Substitutions in a minibinder against a C-type lysozyme inhibitor domain-containing protein

Target, from Pseudomonadota (possibly one domain of the protein): MRFDIWRRARAVLLLLGVLLSGACTDRGEPARNNEGERASMAPAPGRAGSTFVYECGDGLRFTARIEGETAWLFLPSGTISLPHVEAASGAKYSDGSVTFWSKGESAMLEGGNQPRTECSNNRAEAIWEDAKLRGADFRATGNEPGWYLEISREYGILLVTAYGTERYEFAPTEPSSDSALRKTTYKAAQAGHELTVTLEGRDCADSMSGAKFETTVTVMIDGNKLTGCGRPLH

Starting minibinder, 77 residues: EPDNTGTYRVHEFEVDGDIYFLVVKIENNEIVQVIVVDEQLEPIEEGFRVLSAELDGNILRVVFSFDGETFEVEVEL

Backbone model:
Amino acid sequence: MRFDIWRRARAVLLLLGVLLSGACTDRGEPARNNEGERASMAPAPGRAGSTFVYECGDGLRFTARIEGETAWLFLPSGTISLPHVEAASGAKYSDGSVTFWSKGESAMLEGGNQPRTECSNNRAEAIWEDAKLRGADFRATGNEPGWYLEISREYGILLVTAYGTERYEFAPTEPSSDSALRKTTYKAAQAGHELTVTLEGRDCADSMSGAKFETTVTVMIDGNKLTGCGRPLH
Amino acid sequence: EPDNTGTYRVHEFEVDGDIYFLVVKIENNEIVQVIVVDEQLEPIEEGFRVLSAELDGNILRVVFSFDGETFEVEVEL
């Protein structure tokens, strides 16, 4: 079966939905009666290639975020934006004073009183930094099946389970905390789903990577239990 | 025959330095979903096409294309 047929059918449905809601689409007022739903819509995570955490030979560490034809560099000295320029290989960005040139997991940074330095992407940290840049305050992950959770005061709670085949979104939720037990609990319900998230201040190691965390996370979703590790993103 | 109901991460592959996973969902010994996800578990629909998928006993066979490359996967569940 051809992917093109499936994609055209979905595109037609989206267009028909826009046409049918053309009389019902109140441009400028889409969240009049659904502020919680709009606030709970998590931005899609950036693709793995859009946020990078570079660690460089001179000890420099910075985050890069690629958006269209622009590279945003979050340097210790401040944030700069660089336009894309042509290169024989990789992706090159420069404003004439600063040059950032990436290829694969490697990059070079030069200019603005910075001597040329060679950098490599910390792929594991890039995932966590991407979540932070999307406005998450806490992230957790677990394995078998793969899942992740993001908690944001701004957009609410995003839970993705079953290796990415299931996605749940909940409005911003106030937790209850017990400092004596070092335990924080979120309870939410939305769209027929019930969620309980328990954060415990207890050492945790990721079962696949071995990465160390200070928070053990338990998720109950519609009676199903998931366990994993997490950390604050600030 | 065994009941293969479940969601499985059945293949890891790399394209242009990026890592992806083939994920298959089976219900009542029928393949009900085949997707590709990235390392953040985000589905990738662009450039992905299933050419064939079959479950014979507990042997899963999938042929798919991704970004113009064809992949053949056979795994025992």

The starting site took in the target's G146–Y148, A162–R167 and the helical residues R123 and I127. Binder strands lay against target A162, Y163, T165 and E166, while the binder loop E39–E42 reached from the helix to Y148 and R167. All structures, and all verdicts on whether binding rose, fell or held, were computed rather than measured.

Variant 1. T7V/H11G was predicted to strengthen binding. In the binder's first strand, T7 had packed on target A162, and V7 added Y163 as the pose shifted. A methyl in place of a hydroxyl plausibly suited this nonpolar patch. Position 11 had no steady contact either way, but its contribution was not separated. Both substitutions entered the running best.

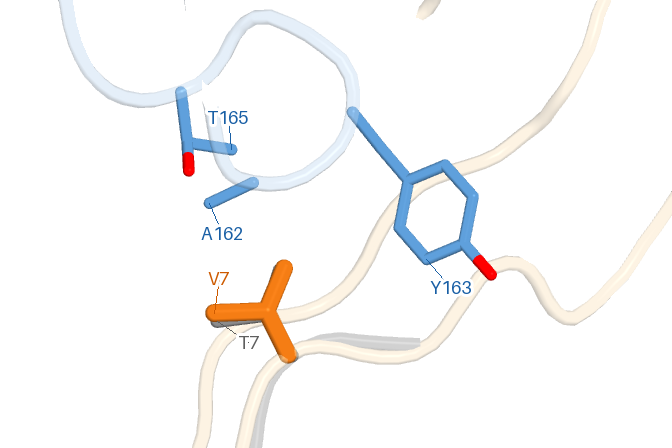
T7V near target A162, Y163 and T165, with the old side chain gray, the new one orange and target residues blue. These views use one predicted model apiece and draw its polar contacts as dashes; some don't hold up in repeat predictions, and the text doesn't count them.

Variant 2. With V23Y/K25H, computed binding went down sharply. In the second strand, V23 had packed on target Y163 and K25 had formed a salt bridge with target E166. The variant had no reliable pose. Tyrosine may have crowded the contact, and the shorter, mostly neutral histidine would be a poor partner for glutamate.

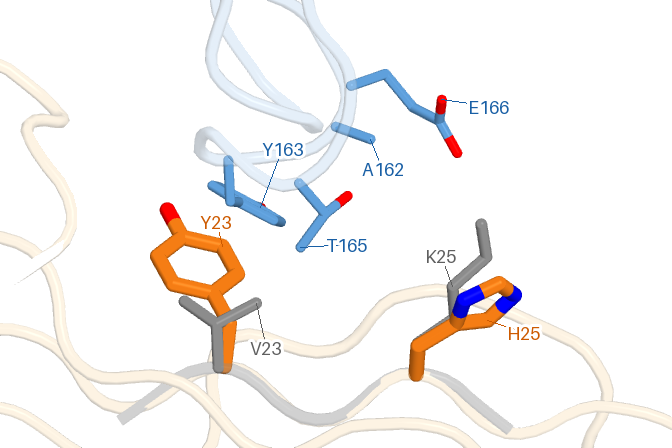
V23Y/K25H laid onto the earlier pose, with target A162, Y163, T165 and E166.

Variant 3. Q33N/L41A gave a large predicted loss. Q33, in the third strand, had rested on target T165, and loop residue L41 on target G146, W147, Y148 and Y163. The variant could not be placed with confidence. Both side chains became shorter, and alanine probably left the aromatic patch underfilled.

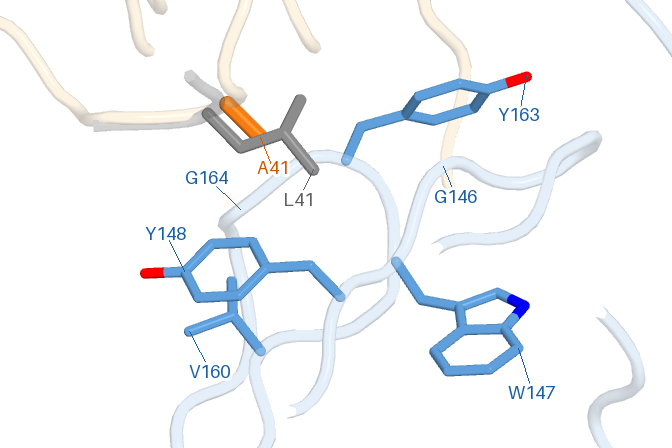
L41A laid onto the earlier pose, with target G146, W147, Y148, V160, Y163 and G164.

Variant 4. G17N increased predicted affinity. This loop position kept its backbone hydrogen bond to target R123, and in a shifted pose the asparagine also packed on target G104. The side chain may have helped by reaching surface that glycine could not. N17 was carried forward.

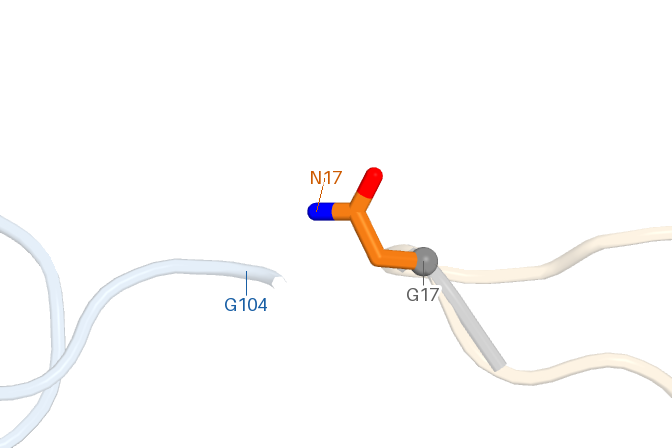
G17N beside target G104, with the old binder laid onto the new pose.

Variant 5. E1M/L41E was predicted to weaken binding greatly. The binder's terminal E1 had made no steady contact, whereas L41 had covered the target's aromatic patch. No dependable pose emerged. The cost of burying a carboxylate there was the likelier cause.

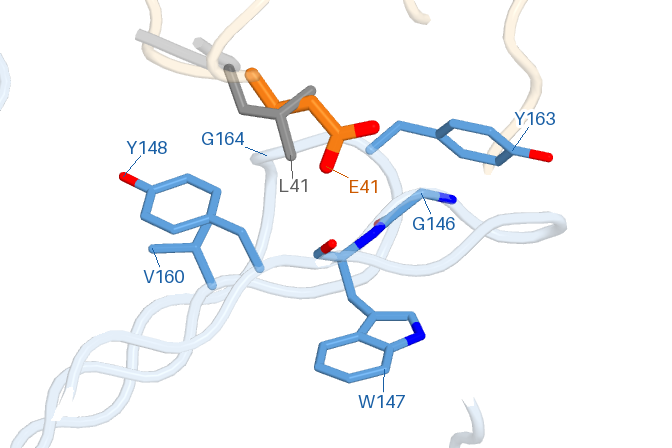
L41E with target G146, W147, Y148, V160, Y163 and G164.

Variant 6. L77I left computed binding about the same. Neither side chain at the binder's C-terminus held a contact with the target. The pose shifted and binder Q40 picked up target A48, without evident benefit. The running best kept L77.

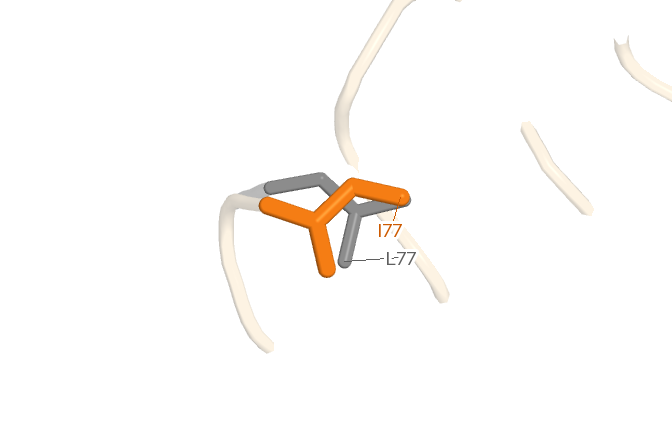
L77I, with the old binder laid onto the new pose and no target residue near enough to draw.

Variant 7. Predicted affinity decreased steeply with R9M/I35L. The pose shifted, yet binder M9 still packed on target Y163 and binder L35 on target T165, as the original strand residues had. The contacts did not explain the loss.

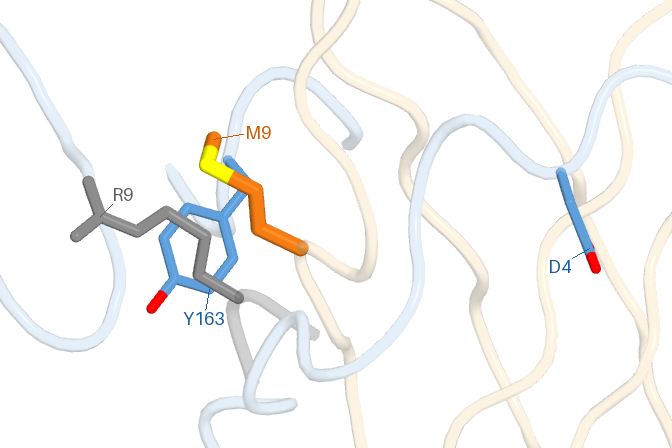
R9M with target D4 and Y163.

Variant 8. I19W produced a large predicted loss. In the running best, I19 of the second strand packed on target R123. The pose moved and tryptophan made no steady contact, suggesting that its bulky ring could not fit against the arginine where isoleucine had.

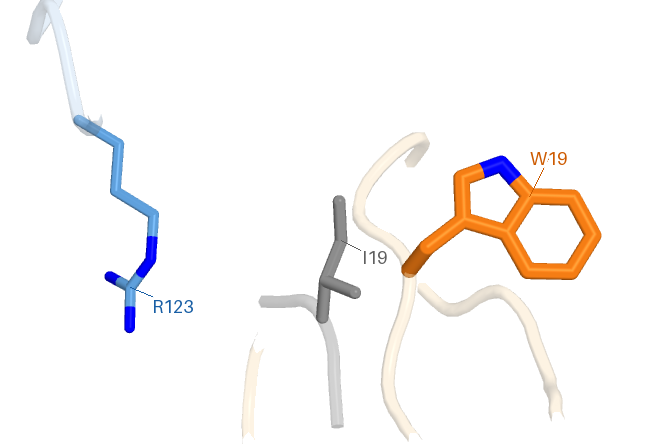
I19W with target R123.

Variant 9. Computed binding went down with Y8I/E72A. Binder position 8 only grazed target Y163, before and after. In the sixth strand, E72 had brushed target V12, and alanine lost that touch in a shifted pose. Such marginal contacts did little to explain the result.

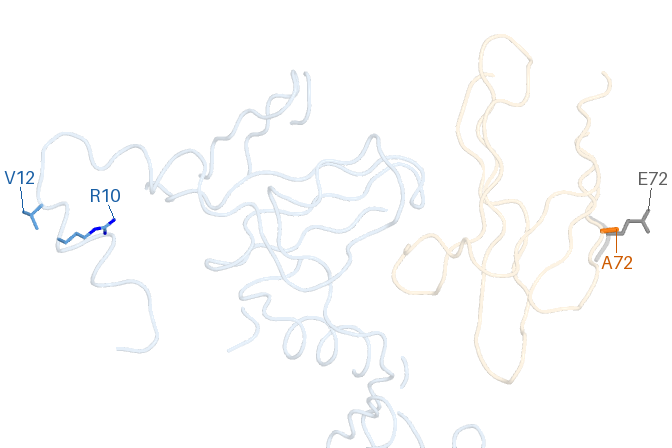
E72A with target R10 and V12.

Variant 10. I31L/E39D was predicted to weaken binding markedly. Binder position 31 stayed clear of the target. Loop residue E39 had formed a salt bridge with target R123, but D39 only skimmed R123 and I127, and the shifted pose brought binder D18 near the like-charged target E105. Aspartate was probably too short for the bridge, though it was not tested alone.

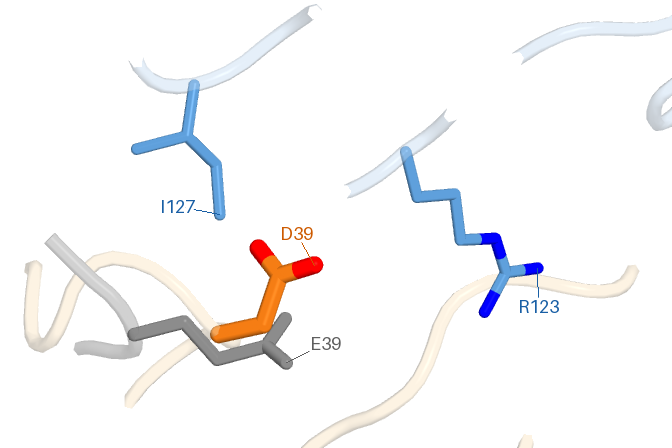
E39D with target R123 and I127.

Variant 11. D18H decreased predicted affinity. D18, in the second strand, had lightly touched target R123, and histidine brushed both R123 and target E105 after a pose shift. Losing a negative charge near arginine may have mattered, but these faint contacts left the cause uncertain.

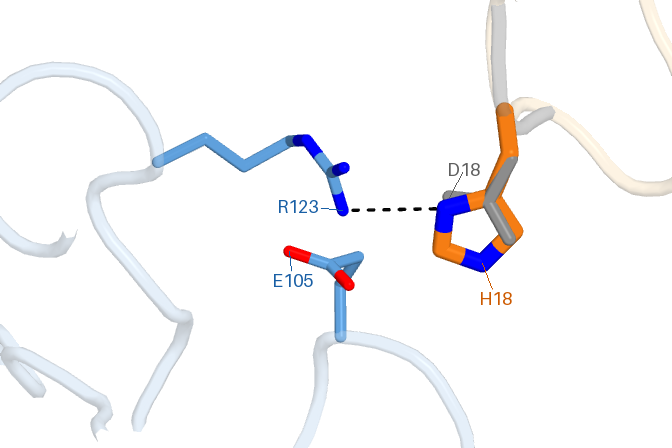
D18H with target E105 and R123, the old binder laid onto the new pose.

Variant 12. L41H alone sent computed binding far down. The binder took a different pose, in which histidine packed on target Y148 and Y163 but not on G146 or W147. A flat, polar ring apparently could not replace leucine's branched hydrocarbon in this patch.

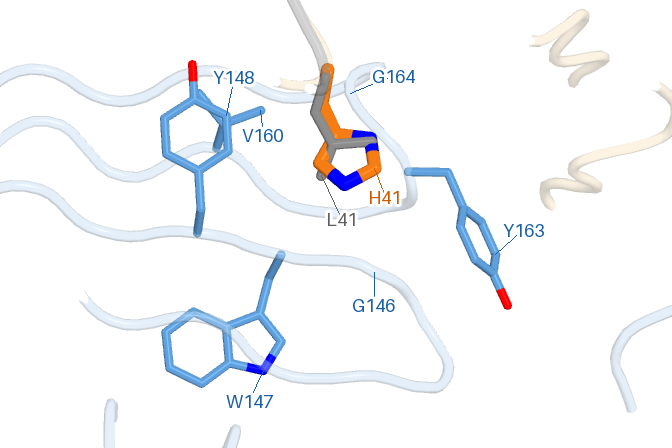
L41H with target G146, W147, Y148, V160, Y163 and G164.

Variant 13. For N17L/Q33W, the predicted loss was large. Binder N17 had packed on target G104 and bonded through its backbone to R123, while binder Q33 had lain on target T165. No pose was credible enough to show new contacts. Tryptophan may have been too bulky, but the two effects could not be separated.

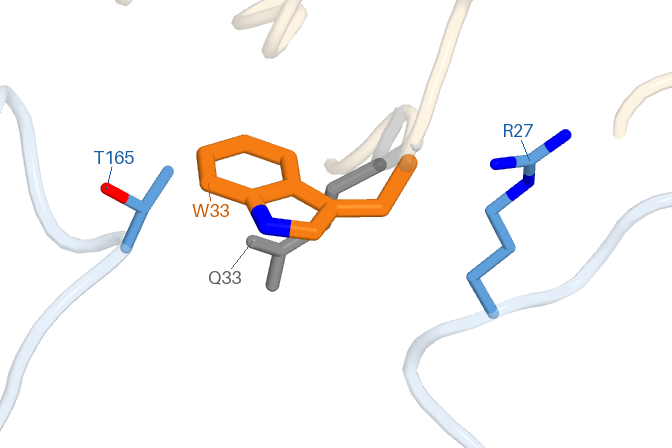
Q33W laid onto the earlier pose, with target R27 and T165.

Variant 14. V23L/E39A decreased predicted affinity substantially. Binder V23 had packed on target Y163 and binder E39 had paired with target R123, and the variant's placement was uncertain. Alanine cannot form that salt bridge, and leucine may have fitted less well than the compact valine.

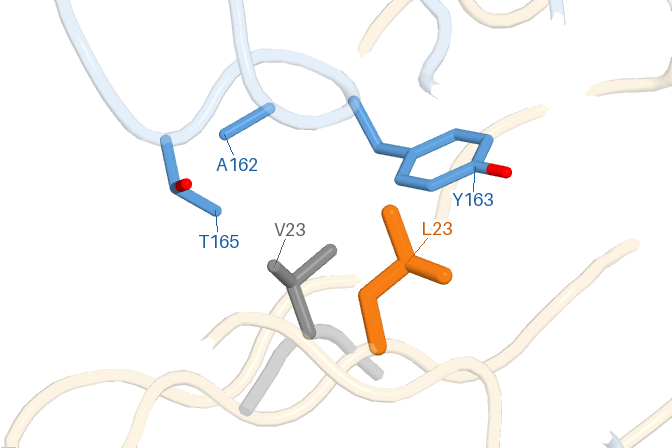
V23L with target A162, Y163 and T165.

Variant 15. Q40R/T70E brought a predicted gain. Loop residue Q40 had packed on target I127. Arginine kept that contact and added a salt bridge to target D130 and a hydrogen bond to the backbone of target G46, despite the nearby positive charge of target R134. In the sixth strand, T70 had lacked steady contacts, whereas E70 packed on target R8 and formed a backbone-to-backbone hydrogen bond with it. The pose shifted, bringing binder D18 and D38 onto target A48 and binder I44 onto target R47. Either substitution could have driven the gain, and both joined the running best.

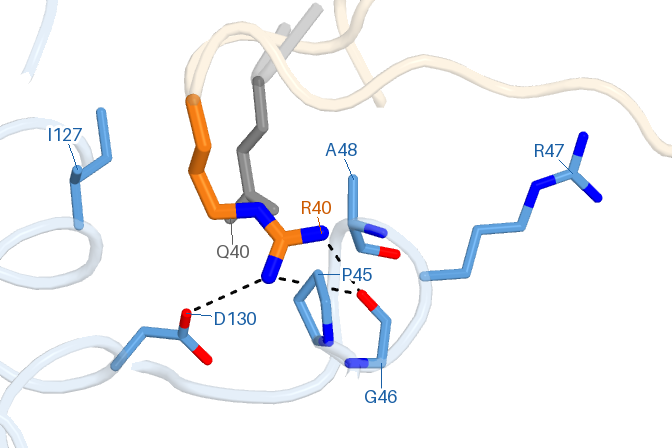
Q40R with target P45, G46, R47, A48, I127 and D130.

Variant 16. On the updated running best, N17L/L41A was predicted to weaken binding severely. Binder L17 kept the backbone bond to target R123 and packed on G104, a contact N17 had by then lost. Binder A41 retained only Y148 of the aromatic patch. In the shifted pose, binder F64 and F71 gained target I5, but binder V7 lost Y163, D18 lost A48 and I44 lost R47. The smaller side chain at 41 was the likelier cause, consistent with the other variants there.

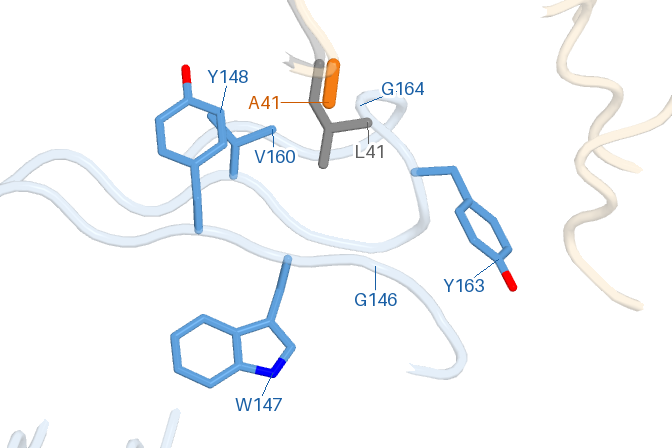
L41A with target G146, W147, Y148, V160, Y163 and G164.

Variant 17. With D18N/E72R, predicted affinity was essentially unchanged. Binder D18 had packed on target A48, whereas N18 only grazed A48, G49 and R123. Binder E72 had packed on target W6, bonded to its backbone and formed a salt bridge with target R8, whereas R72 merely brushed target W6 and R7. As the pose shifted, binder I44, E46 and D67 lost target R47, but binder N17 gained hydrogen bonds to target E105 and the G104 backbone, and binder Y20 packed on A48. These changes may have cancelled out. Neither substitution was kept.

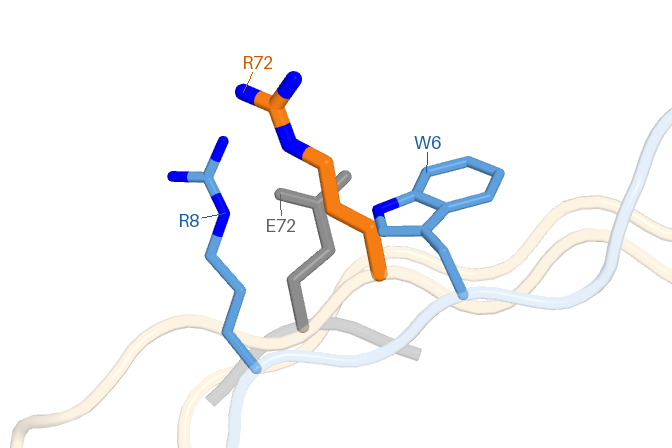
E72R with target W6 and R8.

The best design overall was variant 15, carrying T7V/H11G/G17N/Q40R/T70E. Its modelled interface was confident, and its predicted gain over the start was large.

Final sequence: EPDNTGVYRVGEFEVDNDIYFLVVKIENNEIVQVIVVDERLEPIEEGFRVLSAELDGNILRVVFSFDGEEFEVEVEL

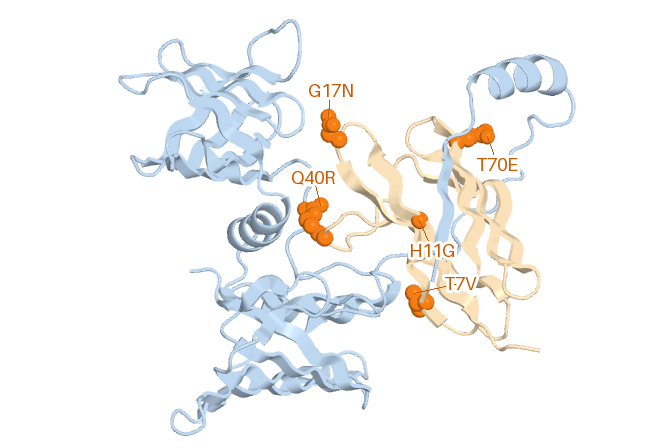
The final complex, target pale blue and binder pale orange, with side chains that differ from the start as orange spheres.

The predictions favored leucine at binder position 41, against target G146, W147, Y148 and Y163. Beside it, they favored a long acid at 39 for target R123 and arginine at 40 for target D130, with E42 bonding to target Y148 and R167. Asparagine at 17 and a compact hydrophobe at 19 suited the region around R123, each supported by a single substitution. On the target's A162–E166 stretch, the favored binder set was V7, R9, V23, K25, Q33 and I35, although these were only changed in pairs. In the final model, binder E70, E72 and E74 also paired by backbone with the target's D4–R8 strand, while binder E69 and E72 met its arginines, though variant 17 suggested that E72 was replaceable.

The predictions argued against small, polar or charged residues at 41, tryptophan at 19 and histidine at 18. Less directly, they disfavored shortening 39 or enlarging 23.